Researcher: This site on the ImmA/IrrE family metallo-endopeptidase from Flaviflexus mixes exposed aliphatic and aromatic side chains with histidines and charged groups. How can a minibinder cover the oily parts without stranding the polar ones?

The target is: MTESDLIAALEDAGVHVVFLPYPKPGSYWHAHQLIVIDARLSSRWQRCTLAHEAVHAWYGHEGPCAPETEAWVDERAAGLLVTEQAYARAEWLHGPDVHAIADELDVTPWVIEAFQRTLRRVA

The starting binder is: RKKFKMDPKKFREDVLKEAKNMSPEDRRKFLEAFIRFVRKIAPEVDKDSPSPFRDLIRFLERLKNR

Co-folded model of the target and the binder:
Amino acid sequence: MTESDLIAALEDAGVHVVFLPYPKPGSYWHAHQLIVIDARLSSRWQRCTLAHEAVHAWYGHEGPCAPETEAWVDERAAGLLVTEQAYARAEWLHGPDVHAIADELDVTPWVIEAFQRTLRRVA
Amino acid sequence: RKKFKMDPKKFREDVLKEAKNMSPEDRRKFLEAFIRFVRKIAPEVDKDSPSPFRDLIRFLERLKNR
């Protein structure tokens, strides 16, 4: 999904997105149905961070989450950003290099790491 | 109009908490973005009627201009 697609889906669900200078990459403010994304991140990091916060918004998460919940959120976000077909092609071209695959698919390395976890679970 | 029912007082508190950790330049941009956001979700603040969102915007404008 593109960043614009994510924003449109969130707005349709009543969740607003703002980009502004922010000390964290992003945050979901559950009390206000609002996602905040740091405007100083690269477009790639903004899109990936937005997908992460969108998962929190869709599941109604509030406040700090346990590490396993954050890992689960990363896996769901990776599913929004990466297809199995695109991943398989990138891995075929570049080998198992997370950074090379991330660059090929225009995502952050953490997205690829999360996607790989979902593939290992199905093995 | 059907909104997600933002509480202006709670929102003000959350914005203040975030803003206190920012440089003056970042804080100004941060507050400008939230003023635009409040006007988007509560367009009635641009009308001649009482609204707690109008008070919220006035507060954010004052804080921005410090």

Modeller: It begins with helix 1 against target W29 and H32, and helix 2 across target H16, V18, L20 and L34. Binder D26 and K40 form salt bridges with target R40 and E11. All structures and binding outcomes here are in silico predictions, not measurements.

Researcher: What does D14E do in helix 1?

Modeller: It is predicted to bind worse. Binder D14 lies against target W29 and hydrogen-bonds to H32, whereas the mutant cannot be placed reliably. Glutamate keeps the charge but adds a methylene, so reach may matter here.

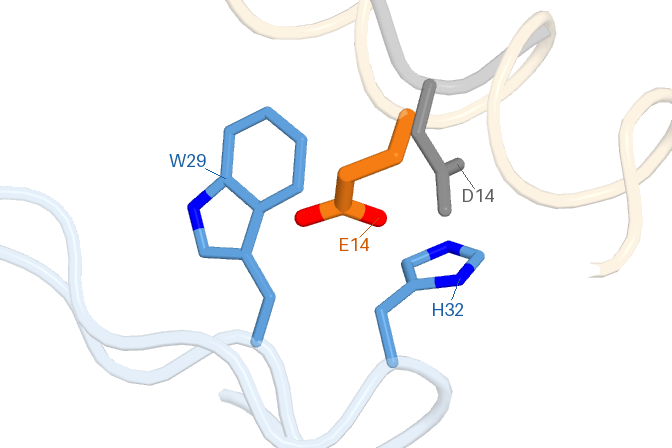
D14E beside target W29 and H32, with the old side chain gray, the new one orange and target residues blue. Here and below, any dashes link polar atoms that lie close in one sampled model; the discussion ignores those that don't recur across predictions.

Researcher: And K10H, a turn earlier?

Modeller: That candidate underperforms in silico. Binder K10 rests against target H32, and with histidine the pose becomes uncertain. A short, rigid ring may fit less readily than a flexible chain.

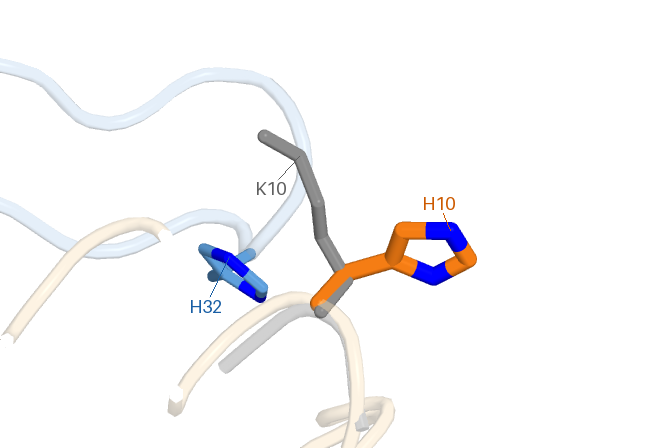
K10H with target H32.

Researcher: What about F11E, D14T and F30Y together?

Modeller: The set is predicted to be deleterious, and it yields no dependable pose. Binder F11 contacts target W29 and H32, while F30 covers target L20 and Y22. These mutations add polarity to both contacts and replace the hydrogen-bonding aspartate, so any could be responsible.

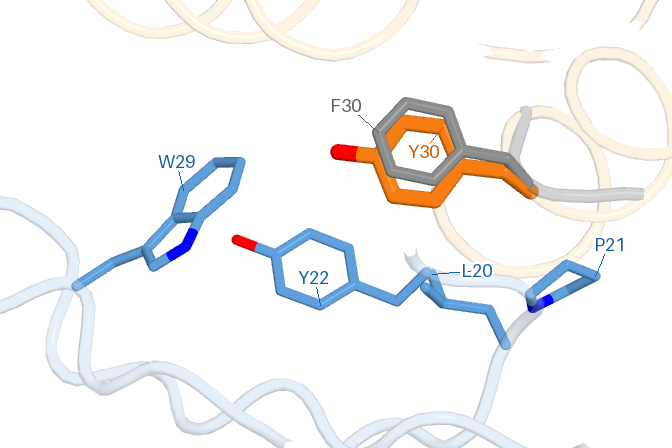
F30Y laid onto the earlier design's pose, with target L20, P21, Y22 and W29.

Researcher: How do K10T, D14V and E18M fare?

Modeller: They are expected to reduce affinity. The original residues line helix 1, facing target H32, W29 and Y22. All lose their charge, and valine cannot make D14's hydrogen bond. With no trustworthy pose, the effects cannot be separated.

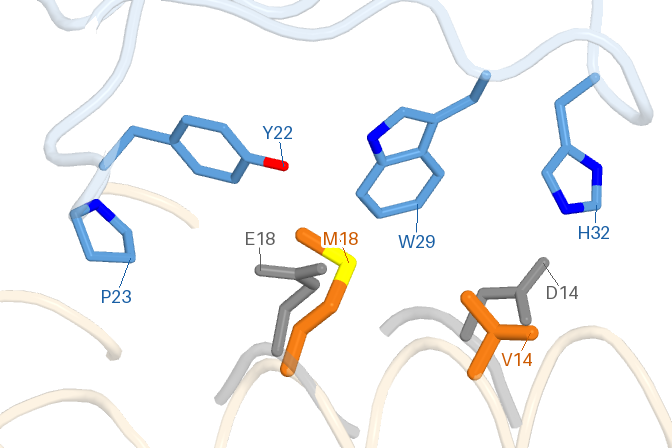
E18M and D14V laid onto the earlier design's pose, with target Y22, P23, W29 and H32.

Researcher: What happens with E18S alone?

Modeller: By the model, it is less likely to bind. Binder E18 lies along target Y22 and W29. Serine would cover less of those rings, which may matter in this design, though its placement is unresolved.

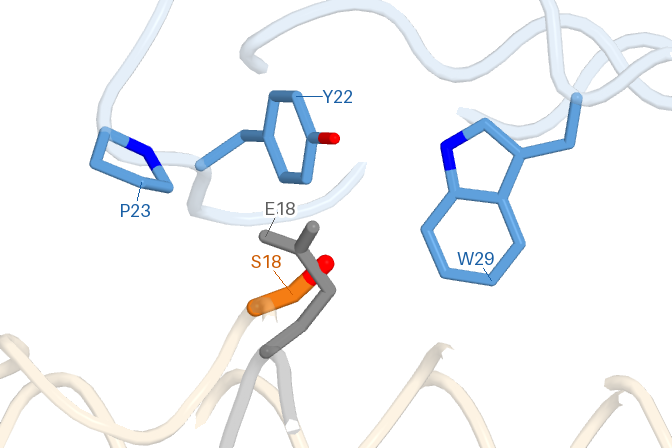
E18S with target Y22, P23 and W29.

Researcher: Suppose the mutations are F4P, K10L and R12I.

Modeller: This candidate is predicted to bind worse, with no settled pose. Binder F4, in the opening loop, contacts target H32 and Q33; proline removes its aromatic ring and constrains the backbone. K10 also meets H32, while R12 has no lasting contact. No single mutation can be blamed.

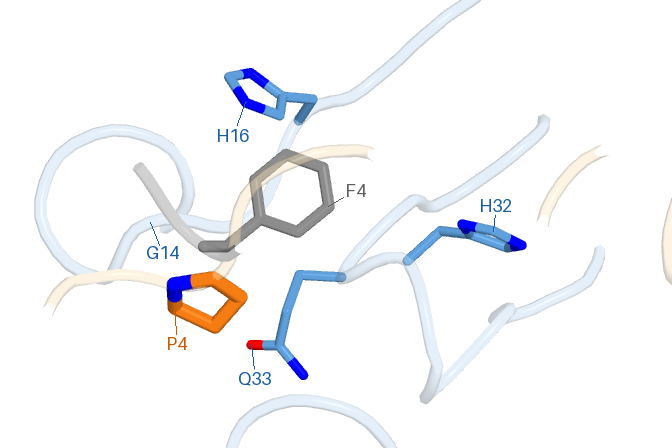
F4P with target G14, H16, H32 and Q33.

Researcher: What about M6F, in that same loop?

Modeller: It outperforms the start by a wide margin in silico and becomes the working design. Either side chain only grazes target H32, so direct contact does not explain the gain. Elsewhere, binder F34 now reaches target V36. The stiffer side chain might help settle the binder's shape.

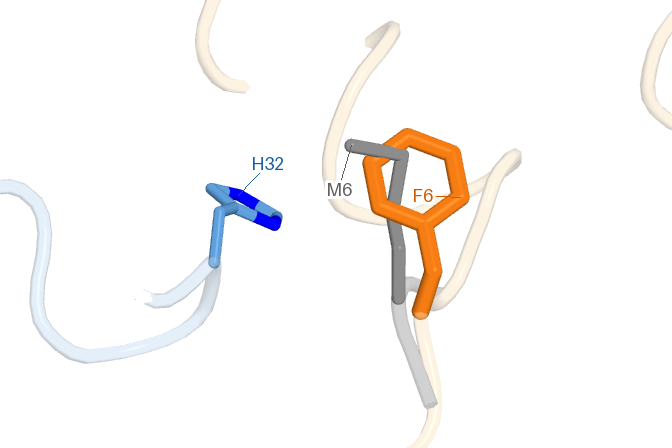
M6F with target H32.

Researcher: How does A33F in helix 2 compare with that?

Modeller: It is predicted to be strongly deleterious. Binder A33 sits against target L20, and the mutant has no reliable placement. Where a methyl group already reaches the target, a phenyl ring probably lacks room.

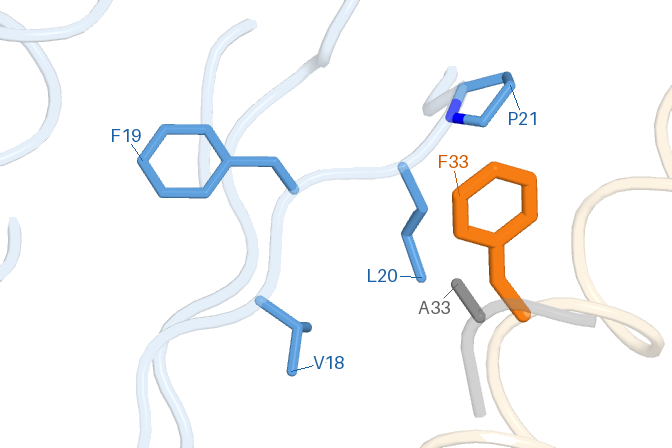
A33F with target V18, F19, L20 and P21.

Researcher: And F4L?

Modeller: The mutation is expected to reduce affinity. In the working design, binder F4 spans target A31, H32 and Q33; leucine contacts H30 instead. The broad, flat ring seems to suit this patch better than a branched aliphatic group.

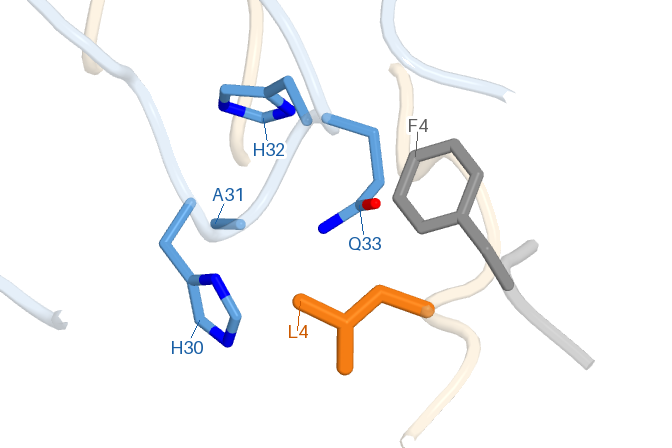
F4L with target H30, A31, H32 and Q33.

Researcher: What comes of E18M, K29F and F30W?

Modeller: That combination is far less likely to bind, by the model. Methionine forfeits the hydrogen bond that binder E18 now makes to target Y22. K29, on target P21, and F30, on target L20 and Y22, both become bulkier. Crowding is plausible, but there is no credible pose to locate the cause.

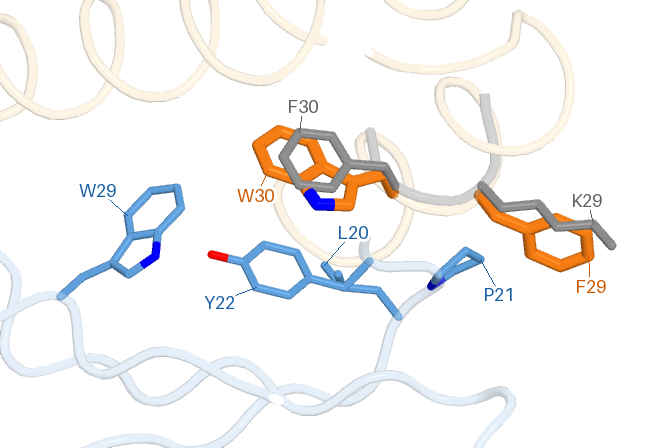
F30W and K29F with target L20, P21, Y22 and W29.

Researcher: What about I41T, late in helix 2?

Modeller: It is predicted to bind much worse, and its position on the target is unclear. Binder I41 leans on target H16. Threonine keeps the branching but is smaller and polar, suggesting that this histidine favors nonpolar cover.

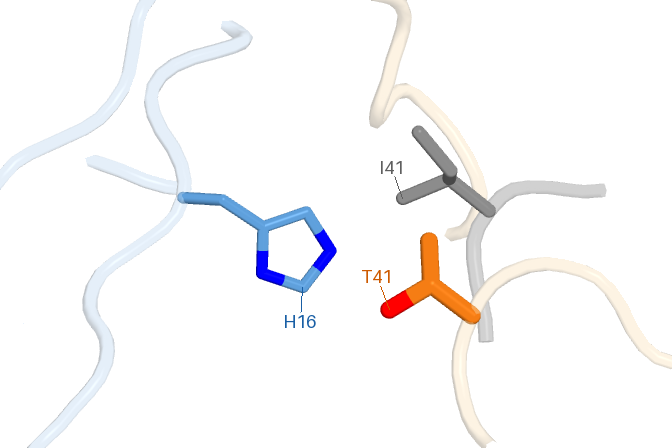
I41T with target H16.

Researcher: And M22L, in the loop between helices 1 and 2?

Modeller: It is predicted to be beneficial, and it joins M6F in the working design. Methionine brushes target P21, Y22 and P23, while leucine skims just the prolines. Those contacts do not account for the improvement; a less flexible side chain may steady the loop.

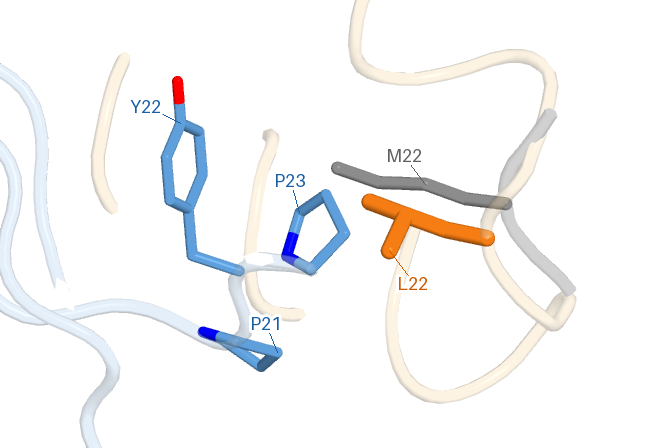
M22L with target P21, Y22 and P23.

Researcher: How do F34L, L56T and K64R do together?

Modeller: They are expected to enhance affinity greatly, and all are carried forward. Binder F34 contacts target L20, W29, L34 and V36, whereas its replacement keeps only L20. Positions 56 and 64, in helix 3, make no persistent target contact before or after. A smaller side chain might let helix 2 seat better, but the contacts do not show why the set helps, and credit cannot go to one mutation.

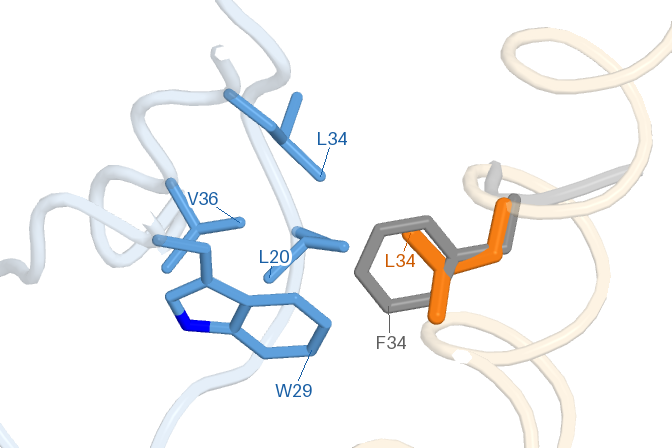
F34L with target L20, W29, L34 and V36.

Researcher: What does N21Q do at the end of helix 1?

Modeller: It is predicted to be neutral, so the working design stays. Either amide rests on target P23, which seems to tolerate the extra length. Binder F11 and V15 gain contact with target W29, without evident benefit.

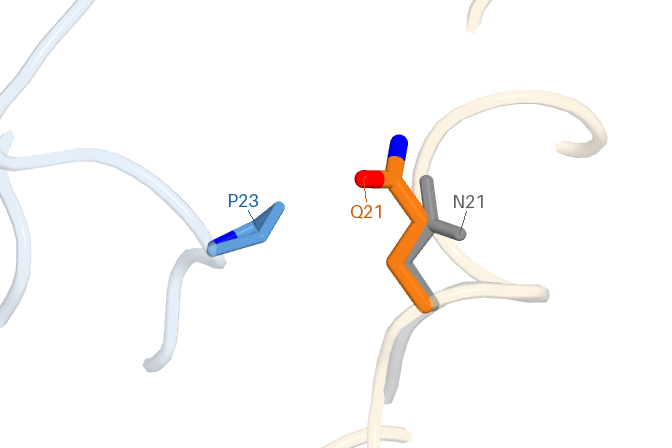
N21Q with target P23.

Researcher: What about E18V, S23N and K29A?

Modeller: That candidate is predicted to bind about equally well and is not kept. Valine loses the hydrogen bond to target Y22 but touches Y22, P23 and W29. Alanine still meets target P21, binder position 23 makes no stable contact, and binder F11 picks up target W29. Neither lost charge looks essential, though effects could cancel.

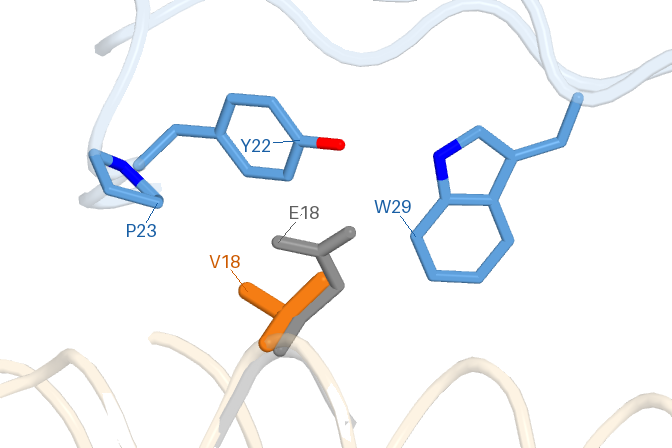
E18V with target Y22, P23 and W29.

Researcher: And E18S, on the present working design?

Modeller: Here it performs about the same in silico, and E18 stays. Serine gives up the hydrogen bond and only skirts target Y22, P23 and W29, while binder F11 gains W29. The same mutation underperforms in the starting design, so the intervening mutations may make the interface less dependent on this position.

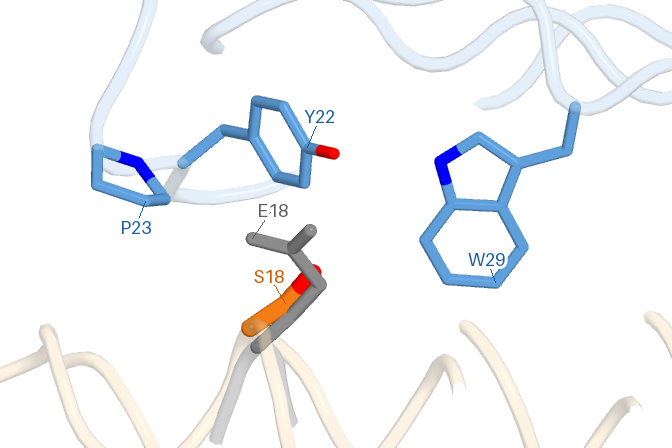
E18S with target Y22, P23 and W29.

Researcher: How about K3E, K10L and N21Q?

Modeller: Together they are expected to leave affinity essentially unchanged, and none is adopted. Binder K10 touches target A31 and H32; leucine retains H32. Position 3 has no regular contact with either charge, Q21 keeps target P23, and binder F11 and V15 gain target W29. A positive charge at position 10 seems dispensable in this setting.

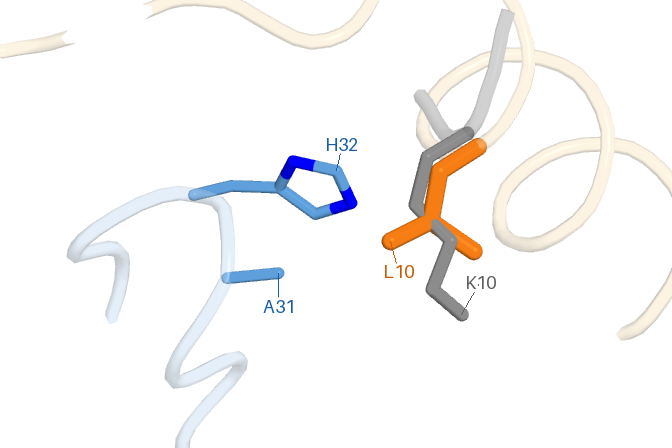
K10L with target A31 and H32.

Researcher: What does L34Q do in the binder's helix 2?

Modeller: It underperforms badly in silico, leaving no convincing pose. Binder L34 sits against target L20 in a hydrophobic patch. Phenylalanine and leucine are both accommodated there, so the likely problem is burying a polar amide without hydrogen-bond partners.

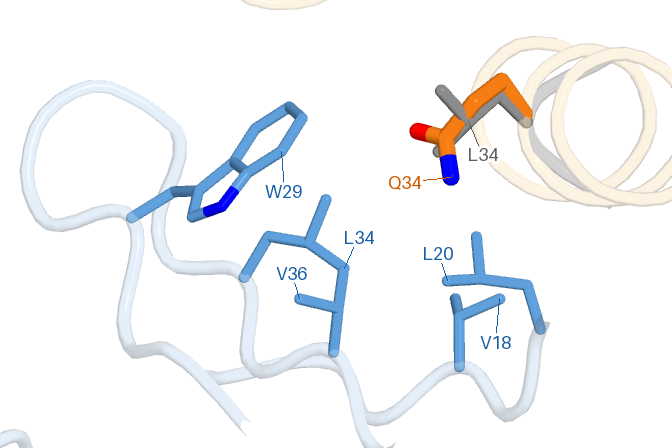
L34Q laid onto the earlier design's pose, with target V18, L20, W29, L34 and V36.

Researcher: And E18L?

Modeller: It is predicted to bind far worse. Leucine still contacts target Y22 and W29, without the hydrogen bond. Elsewhere, binder D14 loses target W29, N21 loses P23 and L22 loses Y22. Since serine and valine are tolerated without that bond, leucine's shape more probably disturbs the neighboring fit.

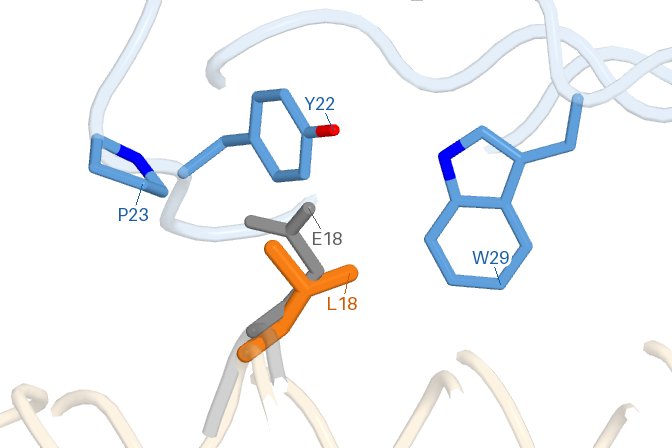
E18L with target Y22, P23 and W29.

Researcher: Which design comes out best overall?

Modeller: The one carrying M6F, M22L, F34L, L56T and K64R. It has a confidently modelled interface and is predicted to bind far better than the start.

Its sequence is: RKKFKFDPKKFREDVLKEAKNLSPEDRRKFLEALIRFVRKIAPEVDKDSPSPFRDTIRFLERLRNR

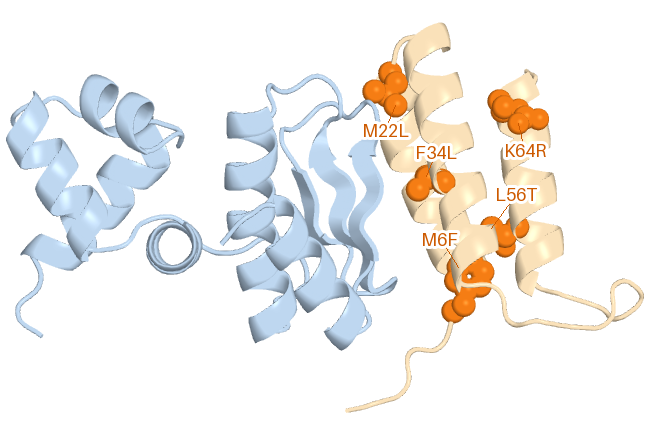
The final complex, with the target pale blue, the binder pale orange and side chains that differ from the start as orange spheres.

Researcher: So what does this target want from a binder?

Modeller: The predictions favor a closely fitted, nonpolar face on helix 2. Binder F30, A33 and L34 surround target L20, F37 covers target H16, V18 and L34, and I41 rests on H16. They favor keeping position 33 small and positions 34 and 41 hydrophobic. The flanking salt bridges, binder D26 to target R40 and binder K40 to target E11, persist, though neither is probed by mutation.

Around target H32 and W29, they favor an aromatic ring at binder position 4 and a short hydrogen-bonding aspartate at 14, with F11 alongside. Phenylalanine at 6 and leucine at 22 are preferred to methionine despite little direct contact. Positions 10, 18, 21 and 29 allow some variation in the improved binder, but extra contacts alone bring no predicted gain. The changes to avoid are bulk at 33, polar groups at 34 or 41, a longer acid at 14, histidine at 10, and leucine at 4 or 18.